# Mutating a nanobody against dihydrofolate reductase

A lysine on a surface loop marked this site on dihydrofolate reductase from a Betaproteobacteria bacterium, and all three CDR loops of the starting nanobody converged on it. The structures and effects described here were computed from predicted complexes, and none was measured.

Target sequence: MSFDRRAQGVCLVVAYARQRVIGRDGAMPWHLPEDLKHFRSLTLDASIVMGRQTFESIGKALPRRRNIVITRNPSWHCEGAVVATSFEQALALAAPGEVYIIGGGQIYQIALAHADRAVVTEIELEVAGDTYFPELAPTCWAEVAHIKGISSQGLSYRFVDYRRTHS

Starting nanobody: DVQLQESGGGSVQAGGSLTLSCTASGLNGEKPTLGWYRQAPGKERELIATIFITGLTDYKDSVQGRFIITRDNTGDNTKSTVTLQMNRLKPEDTAVYYCNTYFLSSGKETWGQGTRVTVSS

Predicted structure:
Amino acid sequence: MSFDRRAQGVCLVVAYARQRVIGRDGAMPWHLPEDLKHFRSLTLDASIVMGRQTFESIGKALPRRRNIVITRNPSWHCEGAVVATSFEQALALAAPGEVYIIGGGQIYQIALAHADRAVVTEIELEVAGDTYFPELAPTCWAEVAHIKGISSQGLSYRFVDYRRTHS
Amino acid sequence: DVQLQESGGGSVQAGGSLTLSCTASGLNGEKPTLGWYRQAPGKERELIATIFITGLTDYKDSVQGRFIITRDNTGDNTKSTVTLQMNRLKPEDTAVYYCNTYFLSSGKETWGQGTRVTVSS
């Protein structure tokens, strides 16, 4: 997939179903390999910022990315993870370049005040969920590009590049 | 303890395909990250493919686009199966292939005994 990486900025990266559902019982209730490839392409060789629960759900540091994990527990450590105790510290620990925020819901909520971009995978699926992505208010965010797709199993989706609107 | 059994190795001509399978048993309800490594004669063991708990994948550049890692997403957490579909095989892919589990909670890795793949020109 072909969205540009920027020289700097804070970008939310998320896939969600209808009503912005991002999870159920700690898992994604869909199978969309196209999104996994899109995610890798966007984030490779960059800093990724996440909460501890998201890191633990992935299960290991993602290779070829600077994995920054936010936790209130300063004693928490894991191989391949850079620990931050606040969102501001996470940004300070990031390598030069665009910083990608990969969840979960609490981290997205905090990051929304700092982000100027959101790369969103919108999946045409109605599912029950217990974790949600916050609304990107239409008065503050505008779509600048999208790519439509249908998975090999018939699941319709859009990759969308949203930018924060100014003034 | 976790037990790993690889299968599917063998001999194939260049350009051919093979599918490797690995069953991880003795799991205690925690899902591992699963991986495939290989070791060519006289070389160090190298990581070639990883599939994470969420289904995210990562590949070494030399196999990207030719190899596909997948995992069984059953609800039974006592066993897990990981598969490596290897396409357009090259003589350079000749190696013993090992599957691997990694558990985040303990940092523990477990390795299979390996399955040999030979690719003739």

Numbering runs sequentially along each chain and follows no antibody scheme. The lysine, target K60, touched binder T33, F52 and Y102. The binder's CDR2 also covered nonpolar target residues, including L36, F39, I58 and L62, while binder D58 and D61 paired with nearby arginines. Each mutant was made from and compared with the parent, meaning the best design up to that point.

## T57N

Binder T57, in CDR2, only grazed target R40. Asparagine was predicted to be tolerated, with no real change, and the starting design remained the parent. N57 grazed R40 in the same way, so this exchange of small polar residues probably had little to disturb.

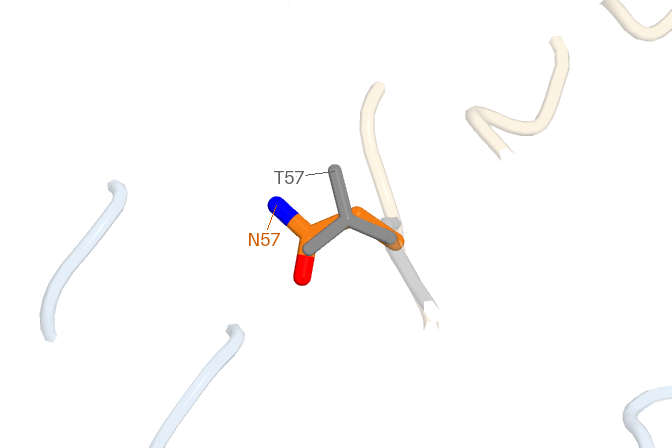
T57N, with no target residue near enough to draw; close-ups show the old side chain in gray, the new in orange and target residues in blue. These views use one predicted model apiece and draw its polar contacts as dashes; the text goes by what most predictions agree on, which may be fewer bonds.

## Y102L and E109Q

In CDR3, binder Y102 lay against target K60, which E109 only brushed. The pair of mutations was predicted to be severely damaging, and no reliable binding arrangement emerged. The mutant had lost both an aromatic ring and a negative charge near the lysine, and either could have been responsible.

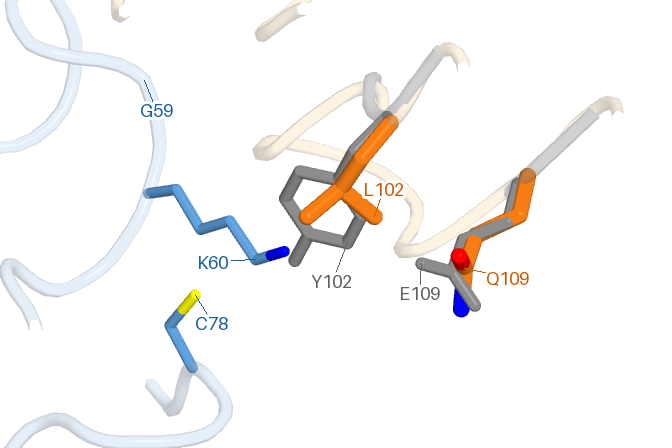
Y102L and E109Q laid onto the parent's pose, with target G59, K60 and C78.

## Y102Q

This mutant changed only binder Y102, the ring resting on target K60. Glutamine was predicted to be highly damaging, leaving the nanobody without a dependable position. An aromatic face can support a lysine's hydrocarbon stem and attract its charge, which a flexible amide probably could not match.

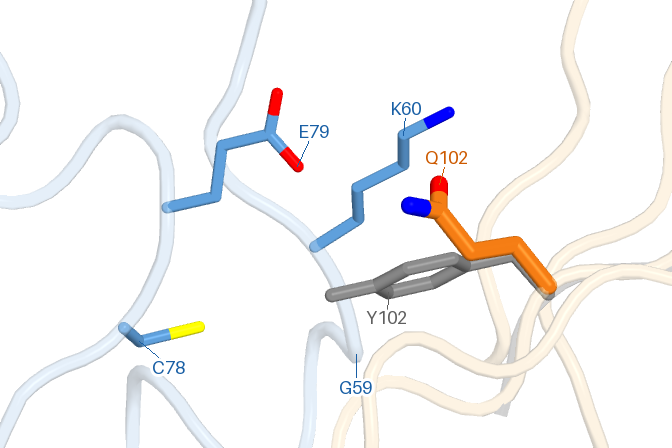
Y102Q laid onto the parent's pose, with target G59, K60, C78 and E79.

## E30N and S106T

Neither binder E30 in CDR1 nor S106 in CDR3 touched the target consistently. Together, the mutations were predicted to be very damaging, and the complex could not be placed with confidence. The contacts offered no explanation, although a change in either loop's shape was possible.

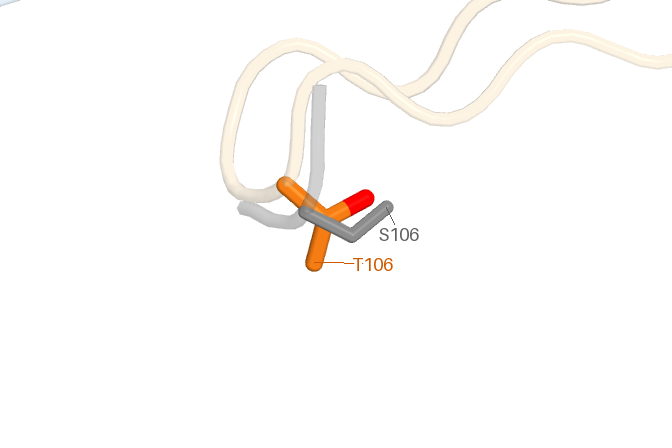
S106T laid onto the parent's pose, with no target residue near enough to draw.

## Y102E

Glutamate replaced binder Y102 at its contact with target K60. The prediction was again of severe damage, with no trustworthy complex. An acid might have paired with the lysine, but leucine, glutamine and glutamate had now all fared badly here, suggesting that the ring mattered more than an opposite charge.

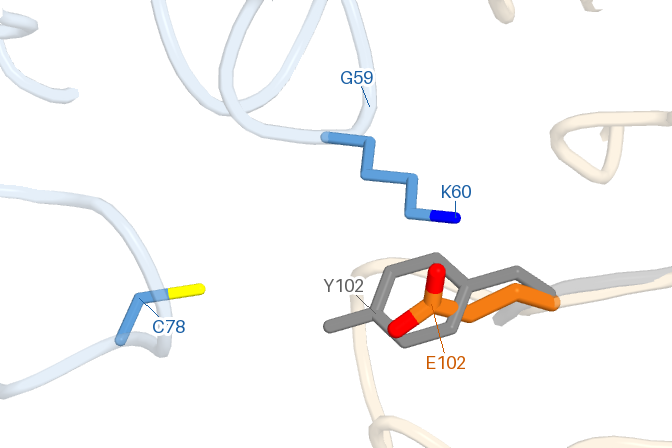
Y102E laid onto the parent's pose, with target G59, K60 and C78.

## L104S

Binder L104, in CDR3, nestled against target F55, E56, G59 and C78. Serine was predicted to be strongly damaging, and the modelled placement became uncertain. Its short, polar side chain probably left bare the patch that leucine had covered.

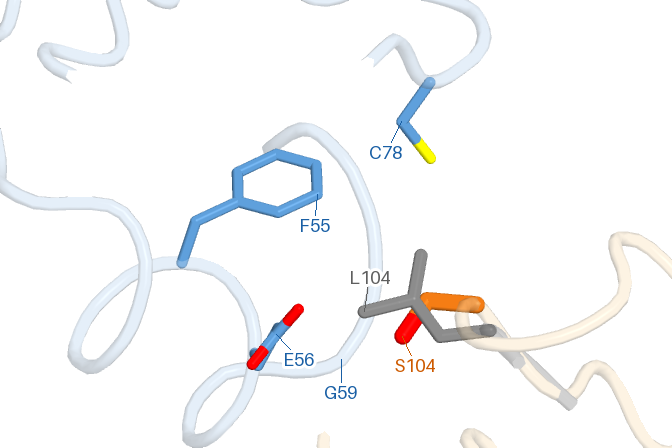
L104S with target F55, E56, G59 and C78.

## T54R

Binder T54, in CDR2, leaned on target I58. Arginine proved severely damaging in the prediction, which yielded no convincing arrangement. A long, charged side chain may have been hard to accommodate beside that nonpolar residue.

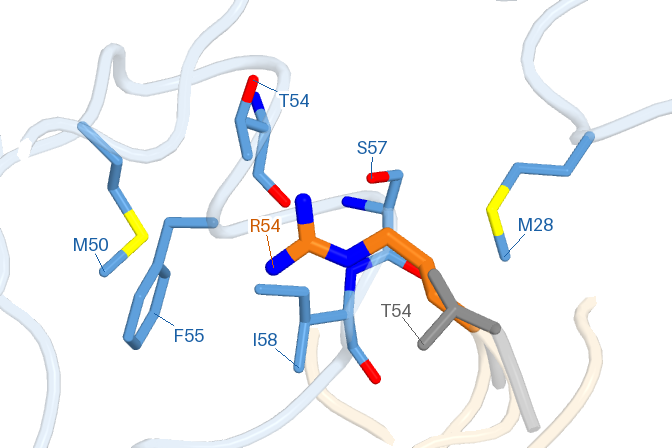
T54R laid onto the parent's pose, with target M28, F55, S57 and I58 among the residues drawn.

## T33D and L104K

Binder T33, in CDR1, touched target K60, while L104 covered target F55, E56, G59 and C78. The double mutant was predicted to be highly damaging and had no reliable pose. Both new charges complemented a neighbor on paper, but shielding them from water may have cost more than pairing returned. Their separate effects were unknown.

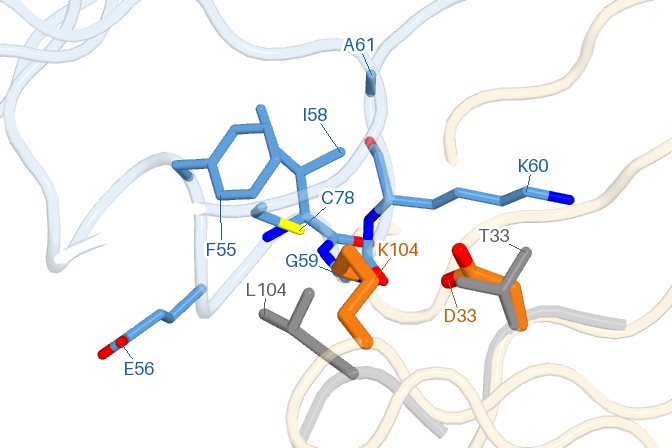
T33D and L104K laid onto the parent's pose, with target F55, E56, G59, K60 and C78 among the residues drawn.

## D58S

Binder D58, in CDR2, formed salt bridges with target R40 and R65 and rested on P63. Serine was predicted to be very damaging, with no clear placement of the nanobody. A neutral hydroxyl presumably could not replace a carboxylate held between two arginines.

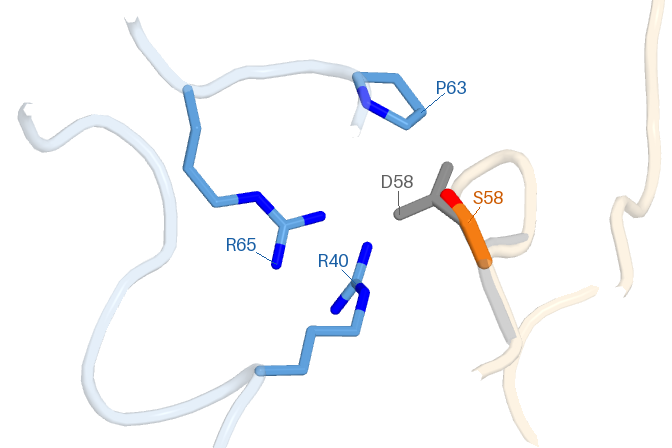
D58S laid onto the parent's pose, with target R40, P63 and R65.

## F52Y

Binder F52, in CDR2, sat among target I58, K60, L62 and P63. Adding a hydroxyl was predicted to be damaging, though less drastically. Y52 kept the other contacts but lost P63, perhaps because the polar tip shifted the ring on this largely nonpolar surface.

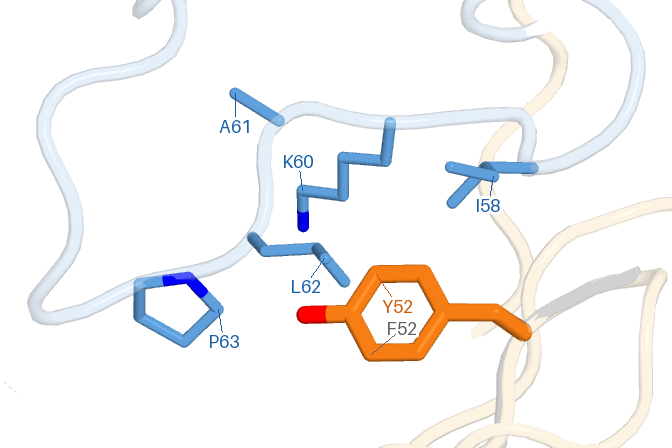
F52Y with target I58, K60, A61, L62 and P63.

## T54Y

Tyrosine replaced binder T54, the neighbor of target I58. This mutation was predicted to be damaging. Y54 reached target G26, A27, M28 and S57, hydrogen bonded to the A27 backbone and made a backbone-to-backbone bond with S57. It no longer packed against I58, and binder L104 lost target F55. The extra contacts brought no benefit, possibly because fitting the large ring strained the rest of the interface.

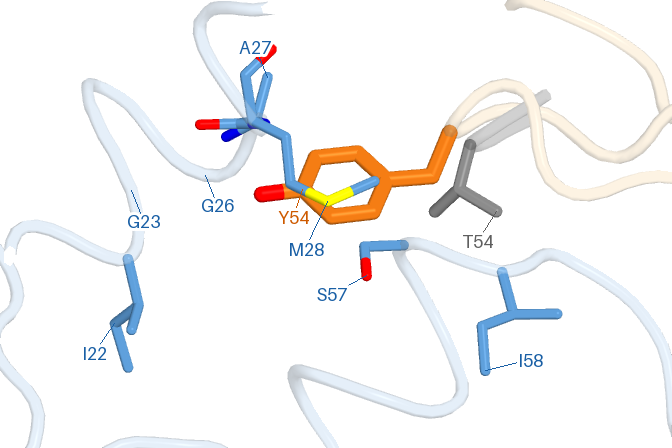
T54Y with target G26, A27, M28, S57 and I58 among the residues drawn.

## G55N

Binder G55, in CDR2, made only glancing contact with target L36. Asparagine was predicted to be advantageous, and this mutant became the parent. N55 itself still only skimmed L36, but binder T57 now packed against it, while binder T54 lost target I58 and binder L104 lost target F55. Asparagine can adopt turn conformations otherwise typical of glycine, so it may have steadied a slightly different loop shape.

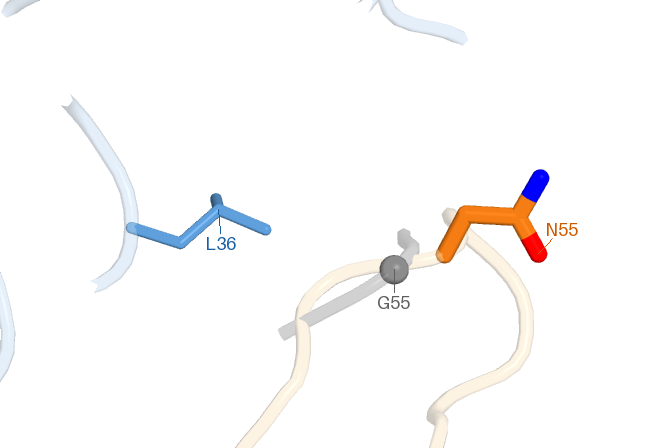
G55N with target L36.

## Y59K

Binder Y59, in CDR2, hydrogen bonded to target R40 through its backbone. Lysine was predicted to be severely damaging, and no credible pose remained. A backbone bond alone did not explain this. The ring may have supported the nanobody's own structure, or the target's arginines may have repelled the new charge.

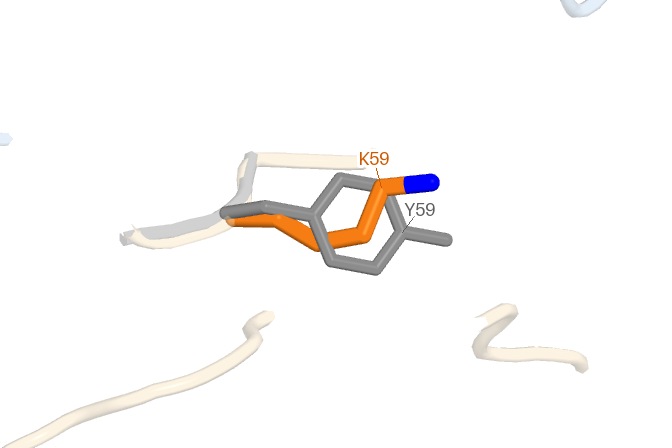
Y59K laid onto the parent's pose, with no target residue near enough to draw.

## T33V and I53R

Binder T33 touched target K60, while binder I53 lay along target I58 and G59 and shared a backbone-to-backbone hydrogen bond with I58. The combination was predicted to be advantageous, and both mutations joined G55N in the parent. V33 touched G59 as well as K60. R53 kept the isoleucine's contacts and added a hydrogen bond to the target E56 backbone. Closer nonpolar packing, the new bond or both could have contributed.

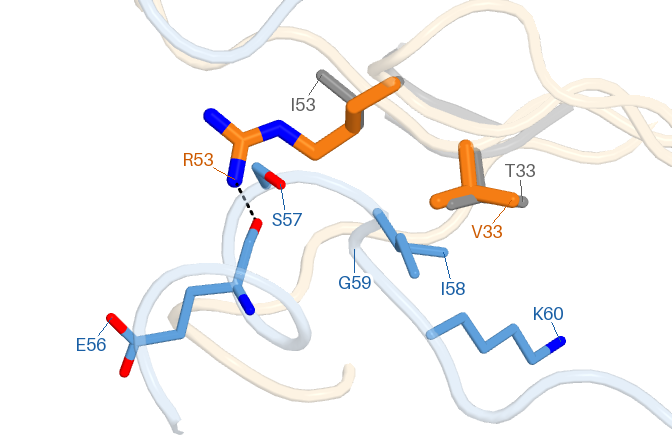
T33V and I53R with target E56, S57, I58, G59 and K60.

## D58N

Asparagine replaced binder D58, which bridged target R40 and R65 and touched P63. Despite the similar shape, it was predicted to be highly damaging. The nanobody adopted a different pose, with N58 hydrogen bonding to the backbone of target L91 and A94. Taken with D58S, this suggested that the negative charge anchored the nanobody at the original site.

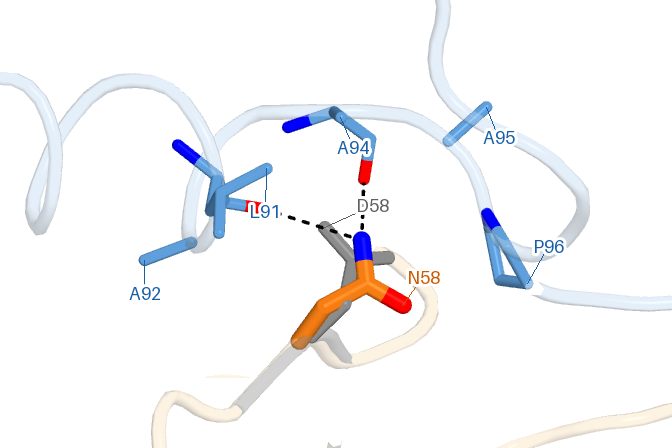
D58N, with the parent laid onto the mutant's pose, beside target L91, A92, A94, A95 and P96.

## R53L

Binder R53 hydrogen bonded to the backbones of target E56 and I58 and lay against I58 and G59. Leucine was predicted to be tolerated, making little difference, and the parent kept arginine. L53 lost only the E56 bond, which therefore seemed dispensable. That hinted at T33V as the source of the earlier gain, although T33V was never tested alone.

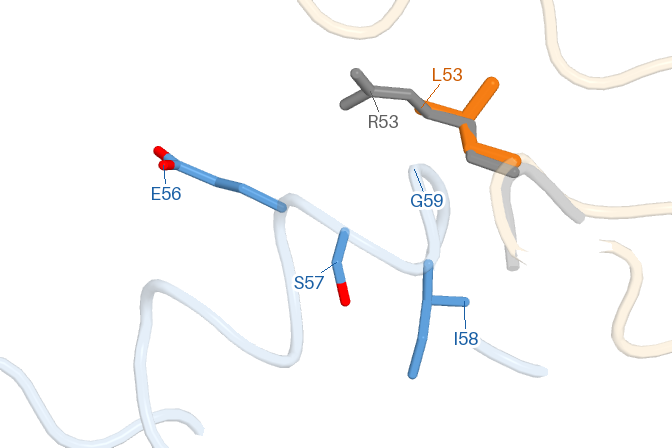
R53L with target E56, S57, I58 and G59.

## V33L

Binder V33 fitted against target G59 and K60. The larger leucine was predicted to be very damaging, with no well-defined complex. Threonine and valine are both compact and branch close to the backbone, so the space probably could not take a longer side chain.

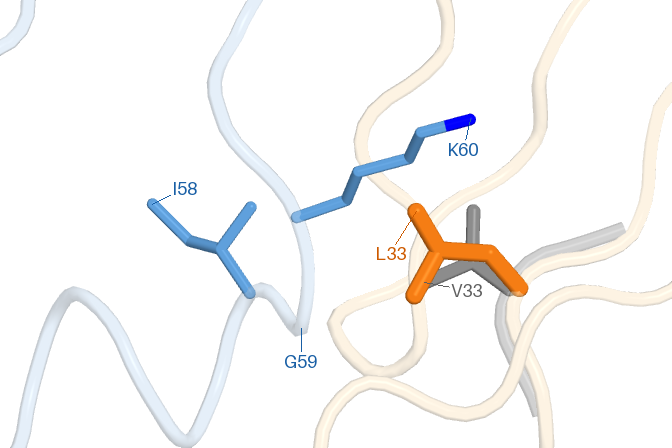
V33L laid onto the parent's pose, with target I58, G59 and K60.

## T54N

In the current parent, binder T54 rested on target S57. Asparagine was predicted to be advantageous and was carried forward. N54 touched both S57 and I58 and formed a backbone-to-backbone hydrogen bond with S57. Tyrosine had made that bond too, in an earlier parent, but asparagine probably allowed it without the bulk of tyrosine or arginine.

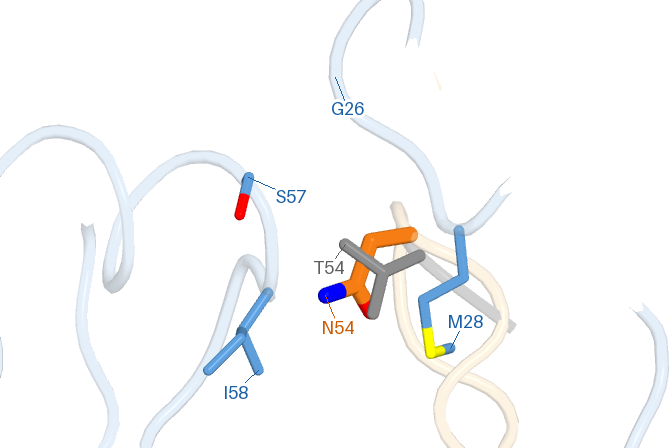
T54N with target G26, M28, S57 and I58.

## The resulting design

The best design carried T33V, I53R, T54N and G55N. It was predicted to be a large improvement on the start, with a confidently modelled interface.

Final nanobody: DVQLQESGGGSVQAGGSLTLSCTASGLNGEKPVLGWYRQAPGKERELIATIFRNNLTDYKDSVQGRFIITRDNTGDNTKSTVTLQMNRLKPEDTAVYYCNTYFLSSGKETWGQGTRVTVSS

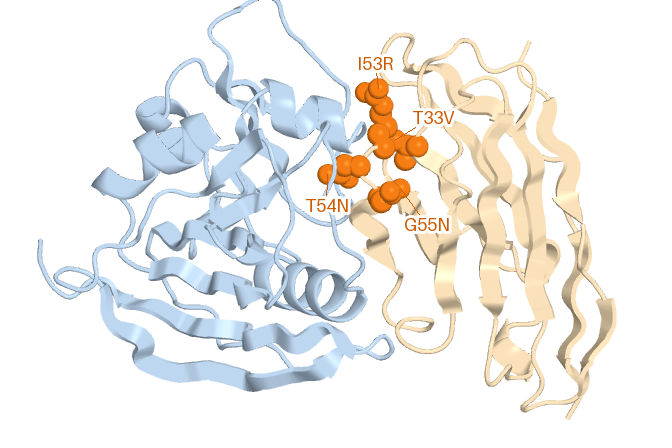
The final complex, with the target in pale blue, the binder in pale orange and side chains that differ from the start as orange spheres.

## What the target wanted from a binder

The predictions favored a close fit around target residues 56 to 63. That meant a compact side chain such as valine at binder position 33, an aromatic ring at 102 against target K60, phenylalanine at 52 and leucine at 104. Binder positions 53 and 54 bonded backbone to backbone with target I58 and S57. Arginine and leucine served about equally at 53, while asparagine was preferred at 54 and 55.

At the target's arginines, the predictions favored negative charge, with binder D58 bridging R40 and R65, and tyrosine was best kept at 59. In the final model, binder D61 also paired with target R40 and R64, and binder E109 with target K60, though neither was mutated alone.

The changes to avoid, by these predictions, were neutralizing binder D58, removing the ring at 102, adding bulk at 33 or 54, making 52 or 104 more polar, and placing lysine at 59. Even residues without steady contacts called for caution, as the E30N and S106T pair showed.